# Changing an antibody Fv against Cas2, step by step

The surface this antibody covers centres on a helix rich in lysine and arginine, with a short strand, some loops and part of another helix around it. It belongs to Cas2, a bacterial CRISPR-associated endoribonuclease. All structures and effects on binding described here come from a predictive model, not from experiments.

Cas2: MAQARLHNEVMVAYDIEDSKNRTKLFKKLKDISLKPIQKSVFWGHLNKAEEDSVKRLLKEYCQKTDKAFIARIALSEQVNQNNSIGYEKDDFPKNPPEYYVL

Starting Fv: VH: EVQLVESGGGLVKPGGSLKLSCAASGFTFEDYYMSWVRQSPEKRLEWVAEVNSGGGETYYPDTLTGRFTISRDNAKNTLYLEMTSLRSEDTAMYYCASDQNDFEYWGQGTLVTVSA VL: DIVMTQSPSSLAVSVGEKVTMSCRSSQSLSLGGDGDNLLAWFQQKPGQSPKMLIYWASKRASGVPDRFTGSGSGTDFTLTISSVQAEDLAVYYCKQDLDDTTFGGGTKLEIK

Structure prediction before any mutation:
Amino acid sequence: MAQARLHNEVMVAYDIEDSKNRTKLFKKLKDISLKPIQKSVFWGHLNKAEEDSVKRLLKEYCQKTDKAFIARIALSEQVNQNNSIGYEKDDFPKNPPEYYVL
Amino acid sequence: EVQLVESGGGLVKPGGSLKLSCAASGFTFEDYYMSWVRQSPEKRLEWVAEVNSGGGETYYPDTLTGRFTISRDNAKNTLYLEMTSLRSEDTAMYYCASDQNDFEYWGQGTLVTVSA
Amino acid sequence: DIVMTQSPSSLAVSVGEKVTMSCRSSQSLSLGGDGDNLLAWFQQKPGQSPKMLIYWASKRASGVPDRFTGSGSGTDFTLTISSVQAEDLAVYYCKQDLDDTTFGGGTKLEIK
């Protein structure tokens, strides 16, 4: 039986100098259901269309001197309350359905 | 020197329309979000509209949605506010403001009076 | 909408006195919990347009004298003028930018 992931685990990080652009991007990333885990770092599970939307948002809100990325990363296997500082359990994103049958 | 100069205000009857303009100079206009803010005769300040630097995204308070349209022409360094279905409570001084970290630069305002 | 409540509505002080005024929001203005507090203070002198004094709760705008200090976080914010000058006669407004921007009702400062 073949399975495909409904969502990929991603991290989005940015360093945006313009305060207006930074605030707008923050709100739009939350609208996609990413979780802000630090001031300019988001973590969550996105399908492909949502990943593409993040790429478009980063391009829209970053100027030439800004820096940003989205990366697929197996962070949930590596980071938890036992090896992190200043986080509560609800600060981490919830796991989505892992798979659907093709 | 940064300047924002509003124009187009005046007396209009209820139900009427006006289009305000704001001429900008002294800064790179196309890099800034721009906003309209109004001040009532009672001196209450109220945000009216916001547009991003490129002009493609506009924002309004729910109470004004559908009556006011903000736009900009970056080639002319000009911000606009089109107001329709004007009411007496829209009487105010209308300010143009630049909006990068917050409202850094303000114009002198243009008075809109809505009266029968 | 986030409701911004300022107090007192007015006050009068003598030159050289310390002044504090309060701004409260109906919900936290901290972006993302640990982020900046999206609260600004504006000064409007008689017959003039508003002028930004403080943004992000505590950062002074360019050219604003050191006697103006913004403080507070979450829902409670304070503007302090450490030694009031005659030219500080104005109405002071707070404003939030976390959601659809809203202003407080203002605090009128008069000089005795």

Binder residues carry the prefix VH or VL, and all others belong to Cas2. Numbering runs sequentially along each chain and follows no antibody scheme. Each step is compared with the parent sequence, the best design up to that point.

## VH Y33W

What does a larger ring do in CDR-H1? VH Y33W gives a better predicted binder and enters the parent sequence. Like the tyrosine, the tryptophan rests against K20 and K24 and hydrogen bonds to N21, but it may cover the lysines' hydrocarbon stems more fully. Elsewhere, VH D31 gains a backbone hydrogen bond to Q63, while VH Q100 loses its hydrogen bond to D18.

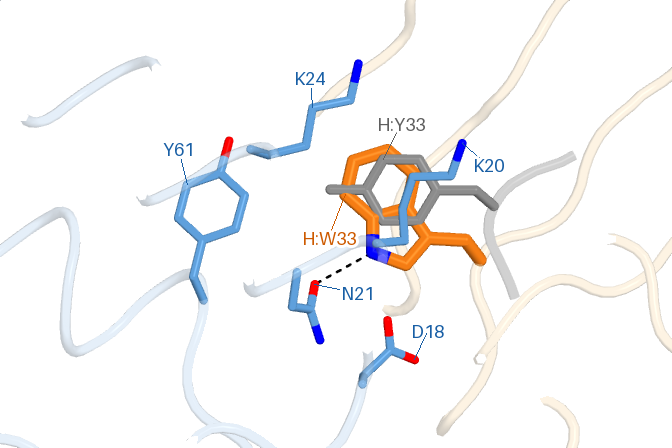
VH Y33W beside K20, N21 and K24, with the old side chain gray, the new one orange and target residues blue. Dashes in these pictures mark polar contacts in a single prediction; the discussion ignores those that don't recur across predictions.

## VL L38F

How does phenylalanine compare with leucine in CDR-L1? With VL L38F, the design is a much poorer predicted binder, and the change is dropped. The leucine lies against T23. The variant cannot be placed reliably on Cas2, so there are no new contacts to explain the loss.

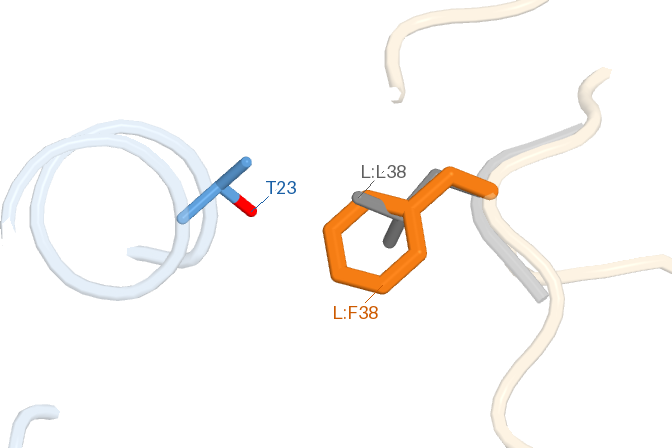
VL L38F near T23, with the variant laid onto the earlier design's pose.

## VL D36L

What happens when a CDR-L1 acid turns hydrophobic? VL D36L makes a far poorer predicted binder, so the aspartate stays. It forms a salt bridge with R22, which leucine cannot do. That is a plausible cause, although the variant's position on the target is uncertain.

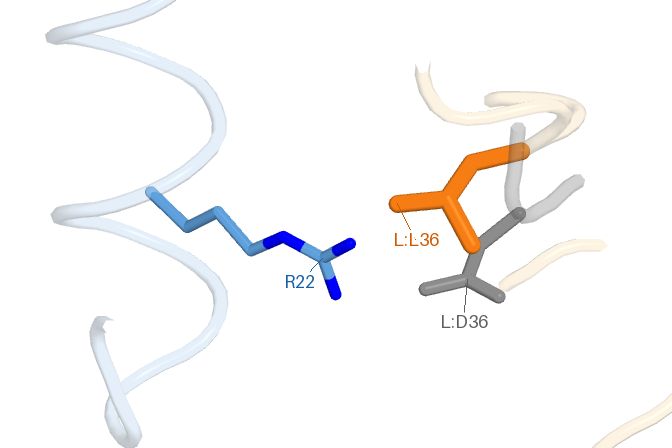
VL D36L shown with R22.

## VL L31Y

And tyrosine earlier in the same loop? The VL L31Y variant is a much poorer predicted binder and is set aside. Leucine nestles against T23 and F26, where a longer, more rigid side chain may fit badly. No dependable pose is available to confirm this.

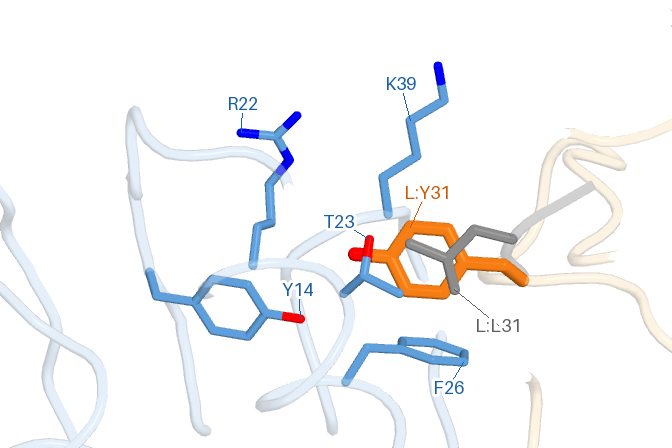
VL L31Y shown with R22, T23 and F26.

## VH N52D, S53I, E57L and D102E

What comes of combining VH N52D, S53I and E57L in CDR-H2 with VH D102E in CDR-H3? The result is a poorer predicted binder with no settled pose, and the parent sequence stands.

Of the original residues, only VH E57 engages Cas2 firmly, pairing with K28 and hydrogen bonding to Y61 despite the like charge of E60 nearby. Losing those bonds may matter, but the changes cannot be judged separately.

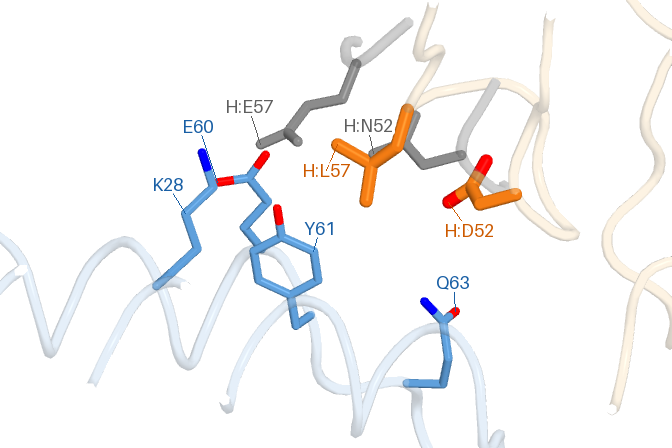
VH E57L and VH N52D shown with K28, E60, Y61 and Q63.

## VL L31T

How does a small polar residue fare in CDR-L1? VL L31T yields a poorer predicted binder and is not kept. Its placement is unclear, but with both tyrosine and threonine falling short, T23 and F26 seem to favor leucine's shape and hydrophobicity.

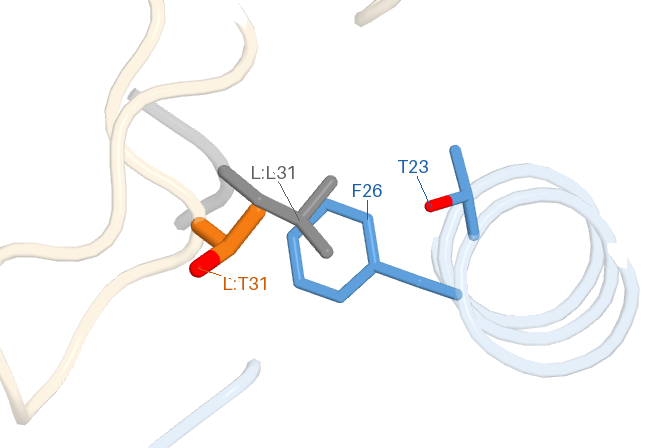
VL L31T shown with T23 and F26.

## VH Q100K with VL G32E, G35H and L38F

What if VH Q100K in CDR-H3 accompanies VL G32E, G35H and L38F in CDR-L1? Together they make a better predicted binder, and all four are carried forward.

Where glycine only grazes F26, VL E32 forms a salt bridge with K30 and leans on P36. VL F38 extends leucine's contact with T23 to S19 and R22, and VL D34 gains a salt bridge with R22. Neither VH K100 nor VL H35 holds a steady contact, and the backbone bond from VH Q100 to K20 disappears, as does the packing of VL W56 on S19. Since VL L38F fares badly alone, its effect apparently depends on the accompanying changes.

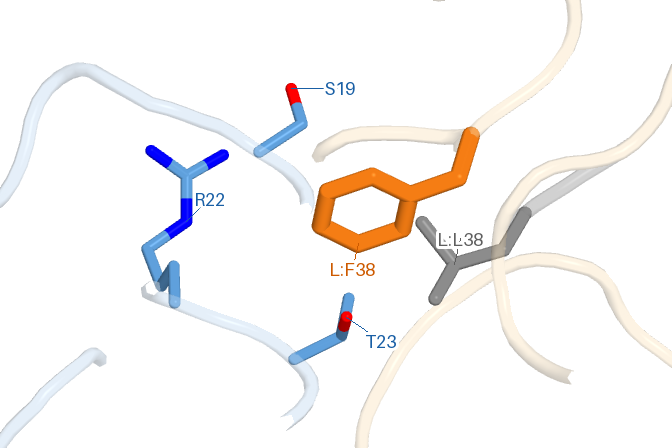
VL L38F shown with S19, R22 and T23.

## VH D31N, E57Y and D99Y with VL F38Y

Where do VH D31N, E57Y and D99Y, one in each heavy-chain CDR, lead alongside VL F38Y? They produce a poorer predicted binder, and none is retained.

VH N31 keeps the backbone bond to Q63, and VL Y38 hydrogen bonds to R22. VH Y57 rests on E60 but lacks the bond to Y61, while VH Y99 touches S19 and K20 without the old salt bridge to K20. VL D34 and VL D36 both lose their pairing with R22. The new contacts may not repay the lost charge pairs.

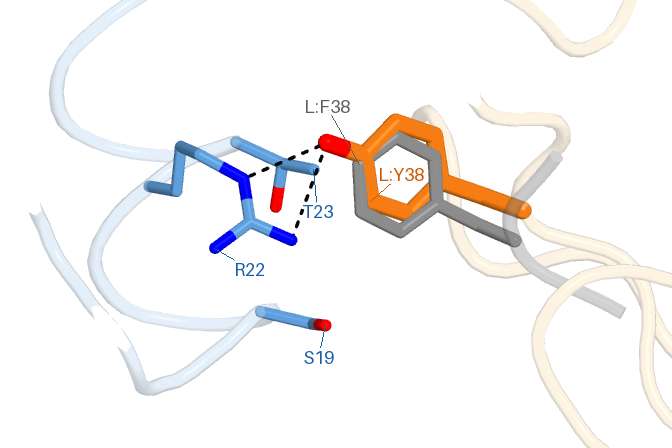
VL F38Y shown with S19, R22 and T23.

## VL F38D

What about an acid at this CDR-L1 position? VL F38D is a poorer predicted binder, so phenylalanine remains. The ring spans S19, R22 and T23, whereas aspartate merely brushes T23 and forms no salt bridge with R22. VL W56 also loses a hydrogen bond to S19. In this parent sequence, covering the helix appears more useful here than adding negative charge.

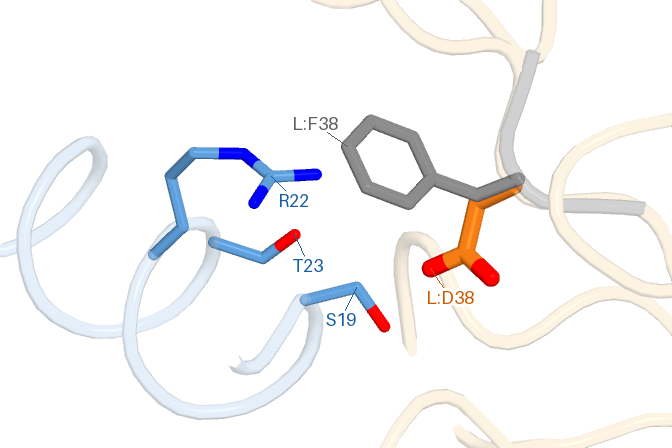
VL F38D shown with S19, R22 and T23.

## VL G33F

What follows when a CDR-L1 glycine acquires a ring? VL G33F gives a better predicted binder and joins the parent sequence. Glycine offers a backbone hydrogen bond to K39, while phenylalanine lies across P36, I37, Q38 and K39. Covering this strand probably outweighs the cost next door, where VL E32 gives up its salt bridge with K30 and its close fit against P36.

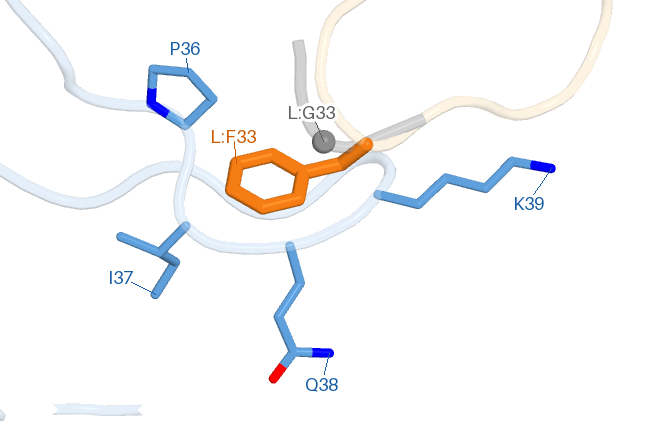
VL G33F shown with P36, I37, Q38 and K39.

## VH D31Y, S35E and E50T with VL L31V

How does the design respond to VH D31Y and S35E in CDR-H1, VH E50T in CDR-H2 and VL L31V in CDR-L1? It becomes a much poorer predicted binder, and the set is discarded. Threonine cannot reproduce the salt bridges from VH E50 to K20 and K24, and valine shortens the side chain facing T23 and F26. Either could contribute, but without a trustworthy pose the cause stays open.

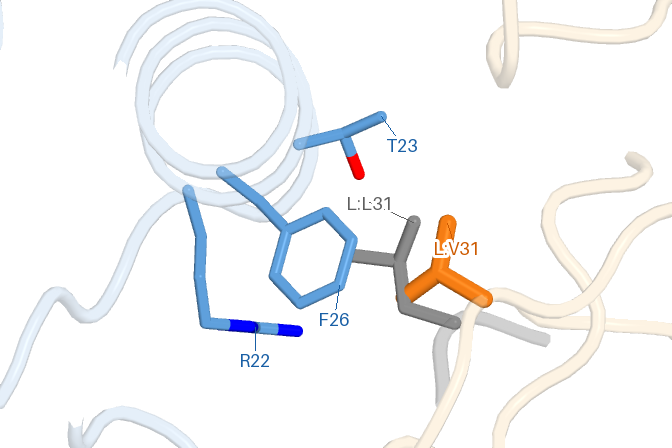
VL L31V shown with R22, T23 and F26.

## VH E50P and N52K with VL D36P and D99S

What is the effect of VH E50P and N52K in CDR-H2, plus VL D36P in CDR-L1 and VL D99S in CDR-L3? A far poorer predicted binder emerges, leaving the parent sequence as it is.

Salt bridges vanish along the helix: VH E50 with K20 and K24, VL D36 with R22, and VL D99 with K27. The Fv shifts, VH K52 settles against E60 and Y61 in place of a hydrogen bond to E60, and VL S99 makes a backbone bond to K24. Stripping acids from opposite so basic a surface is a likely explanation, though the prolines may also distort the backbone.

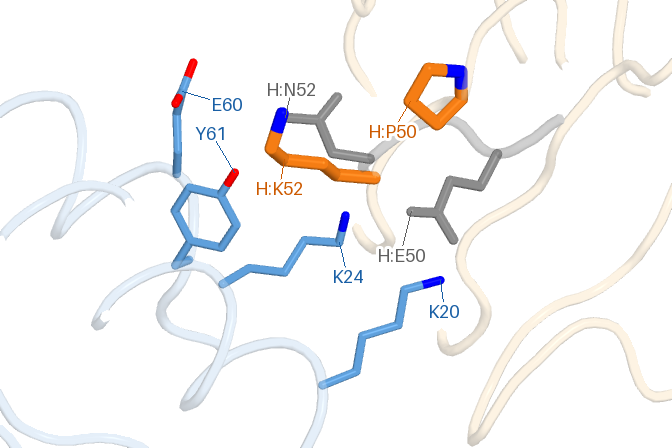
VH N52K and VH E50P shown with K20, K24, E60 and Y61.

## VH F103L with VL E32T, F33I and D97Y

How do VH F103L in CDR-H3, VL E32T and F33I in CDR-L1, and VL D97Y in CDR-L3 work together? This variant is a much poorer predicted binder and goes no further. It has no reliable placement. The changes remove both the ring covering P36 to K39 and the VL D97 charge that pairs with K20, which are likelier causes than the other two positions, where contact is faint or absent.

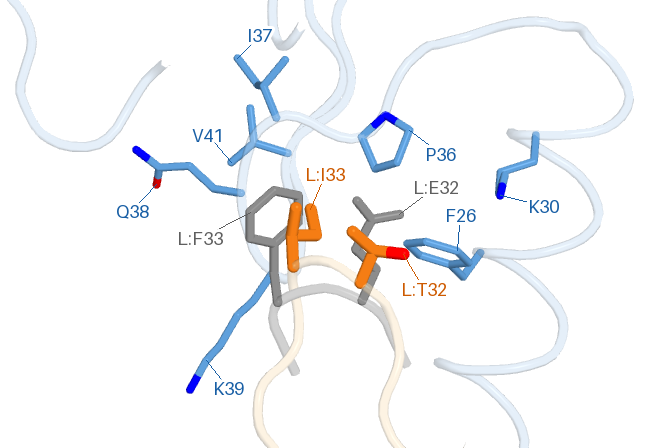
VL F33I and VL E32T shown with F26, K30 and P36 to K39.

## VH G54R

What does arginine do in place of a CDR-H2 glycine? VH G54R is about as good a predicted binder as the parent sequence, which keeps its glycine. From a position with no steady contact, arginine reaches the K59 backbone and forms a salt bridge with E60. These gains may be offset as VL W56 leaves E17 and VL D97 loses a backbone bond to T23.

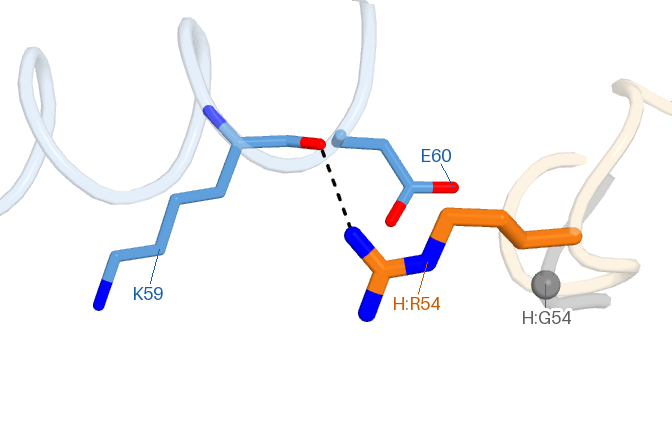
VH G54R shown with K59 and E60.

## VH D99T

What happens if a CDR-H3 aspartate becomes neutral? VH D99T makes a better predicted binder and is adopted. By this stage the aspartate only skims D18 and K20, whereas threonine sits against K20. Removing a negative charge near D18 may also help.

VH N101 now contacts E17 and hydrogen bonds to Q63, and VH Y59 bonds to Y61, so some of the benefit could be indirect. The contact of VL W56 with E17 and the backbone bond from VL D97 to T23 are lost.

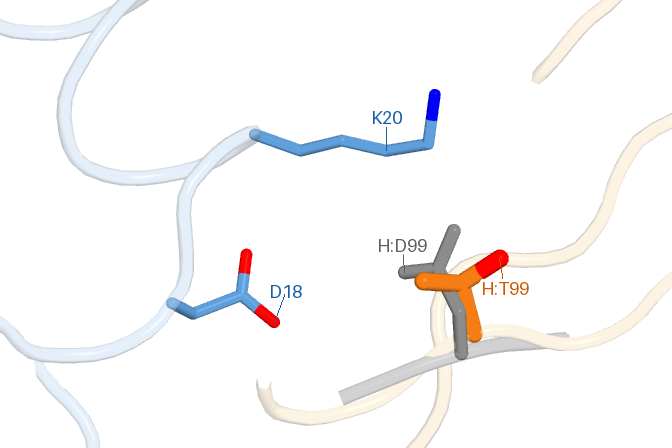
VH D99T shown with D18 and K20.

## VH G54R on the updated parent sequence

Does VH G54R behave differently with VH T99 present? It again gives a comparable predicted binder and is left out. The arginine adds a hydrogen bond to the K59 backbone, this time without the E60 salt bridge. Reaching this edge of the site seems to bring little.

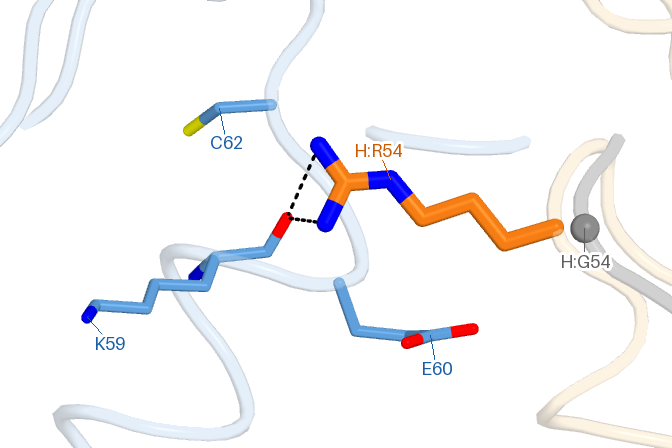
VH G54R shown with K59, E60 and C62.

## VH E50Y

How does tyrosine compare with glutamate in CDR-H2? VH E50Y results in a poorer predicted binder, so glutamate stays. The ring lies against K20 and K24 but cannot form salt bridges with them. Although CDR-H1 picks up contacts with N21, Q63 and K64, VH W33 leaves K20, VH E57 loses K28 and VH N101 loses Q63. This single change suggests that the charge of VH E50 matters.

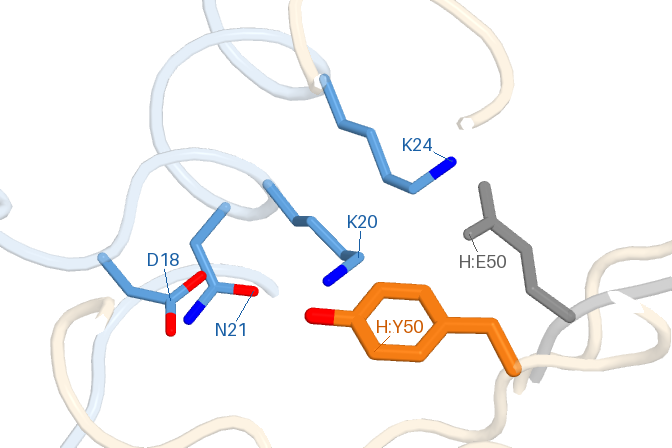
VH E50Y shown with D18, K20, N21 and K24.

## VL E32Y

And the same swap in CDR-L1? With VL E32Y, the Fv is a much poorer predicted binder, and the change is rejected. Tyrosine presses against F26 and P36, which glutamate hardly reaches, and VL D36 gains a salt bridge with K39. However, VL D97 loses its salt bridge with K20, and VH E57 no longer rests on E60. These shifts do not fully explain so large a drop.

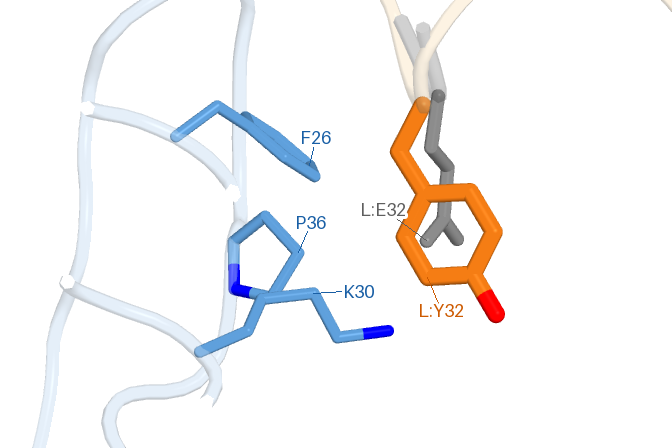
VL E32Y shown with F26, K30 and P36.

## The resulting Fv

The best design carries VH Y33W, D99T and Q100K with VL G32E, G33F, G35H and L38F. It is a far better predicted binder than the starting Fv, and its interface is modelled with moderate confidence.

Final Fv: VH: EVQLVESGGGLVKPGGSLKLSCAASGFTFEDYWMSWVRQSPEKRLEWVAEVNSGGGETYYPDTLTGRFTISRDNAKNTLYLEMTSLRSEDTAMYYCASTKNDFEYWGQGTLVTVSA VL: DIVMTQSPSSLAVSVGEKVTMSCRSSQSLSLEFDHDNFLAWFQQKPGQSPKMLIYWASKRASGVPDRFTGSGSGTDFTLTISSVQAEDLAVYYCKQDLDDTTFGGGTKLEIK

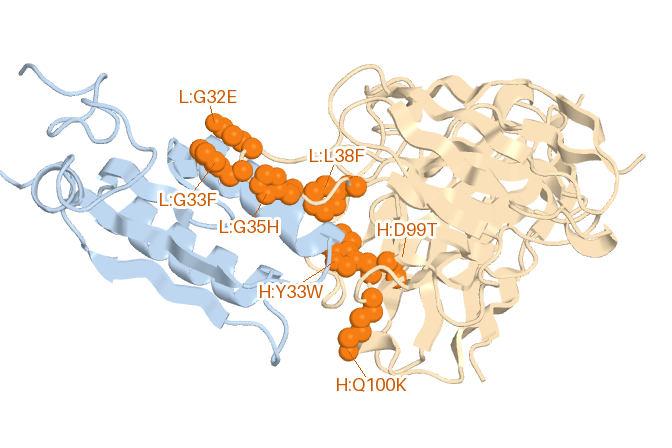
The final complex, with Cas2 pale blue, the binder pale orange and side chains that differ from the start as orange spheres.

## What Cas2 wants from a binder

The predictions favor acids facing the basic helix: VH E50 for K20 and K24, VL D97 for K20, VL D34 and VL D36 for R22, VL D99 for K27, and VH E57 for K28. Placement matters, since threonine outperforms a poorly engaged aspartate at VH 99, and an acid at VL 38 finds no partner.

They also favor hydrophobic side chains at particular spots: tryptophan at VH 33 over the lysine stems, leucine at VL 31 against T23 and F26, and phenylalanine at VL 33 along P36 to K39. Phenylalanine at VL 38 covers S19, R22 and T23, but is favored only in the company of other changes.

The models argue against replacing paired acids with hydrophobic or aromatic residues, changing VL L31, or putting tyrosine at VL 32. An added contact is most promising when the helix's existing salt bridges survive it.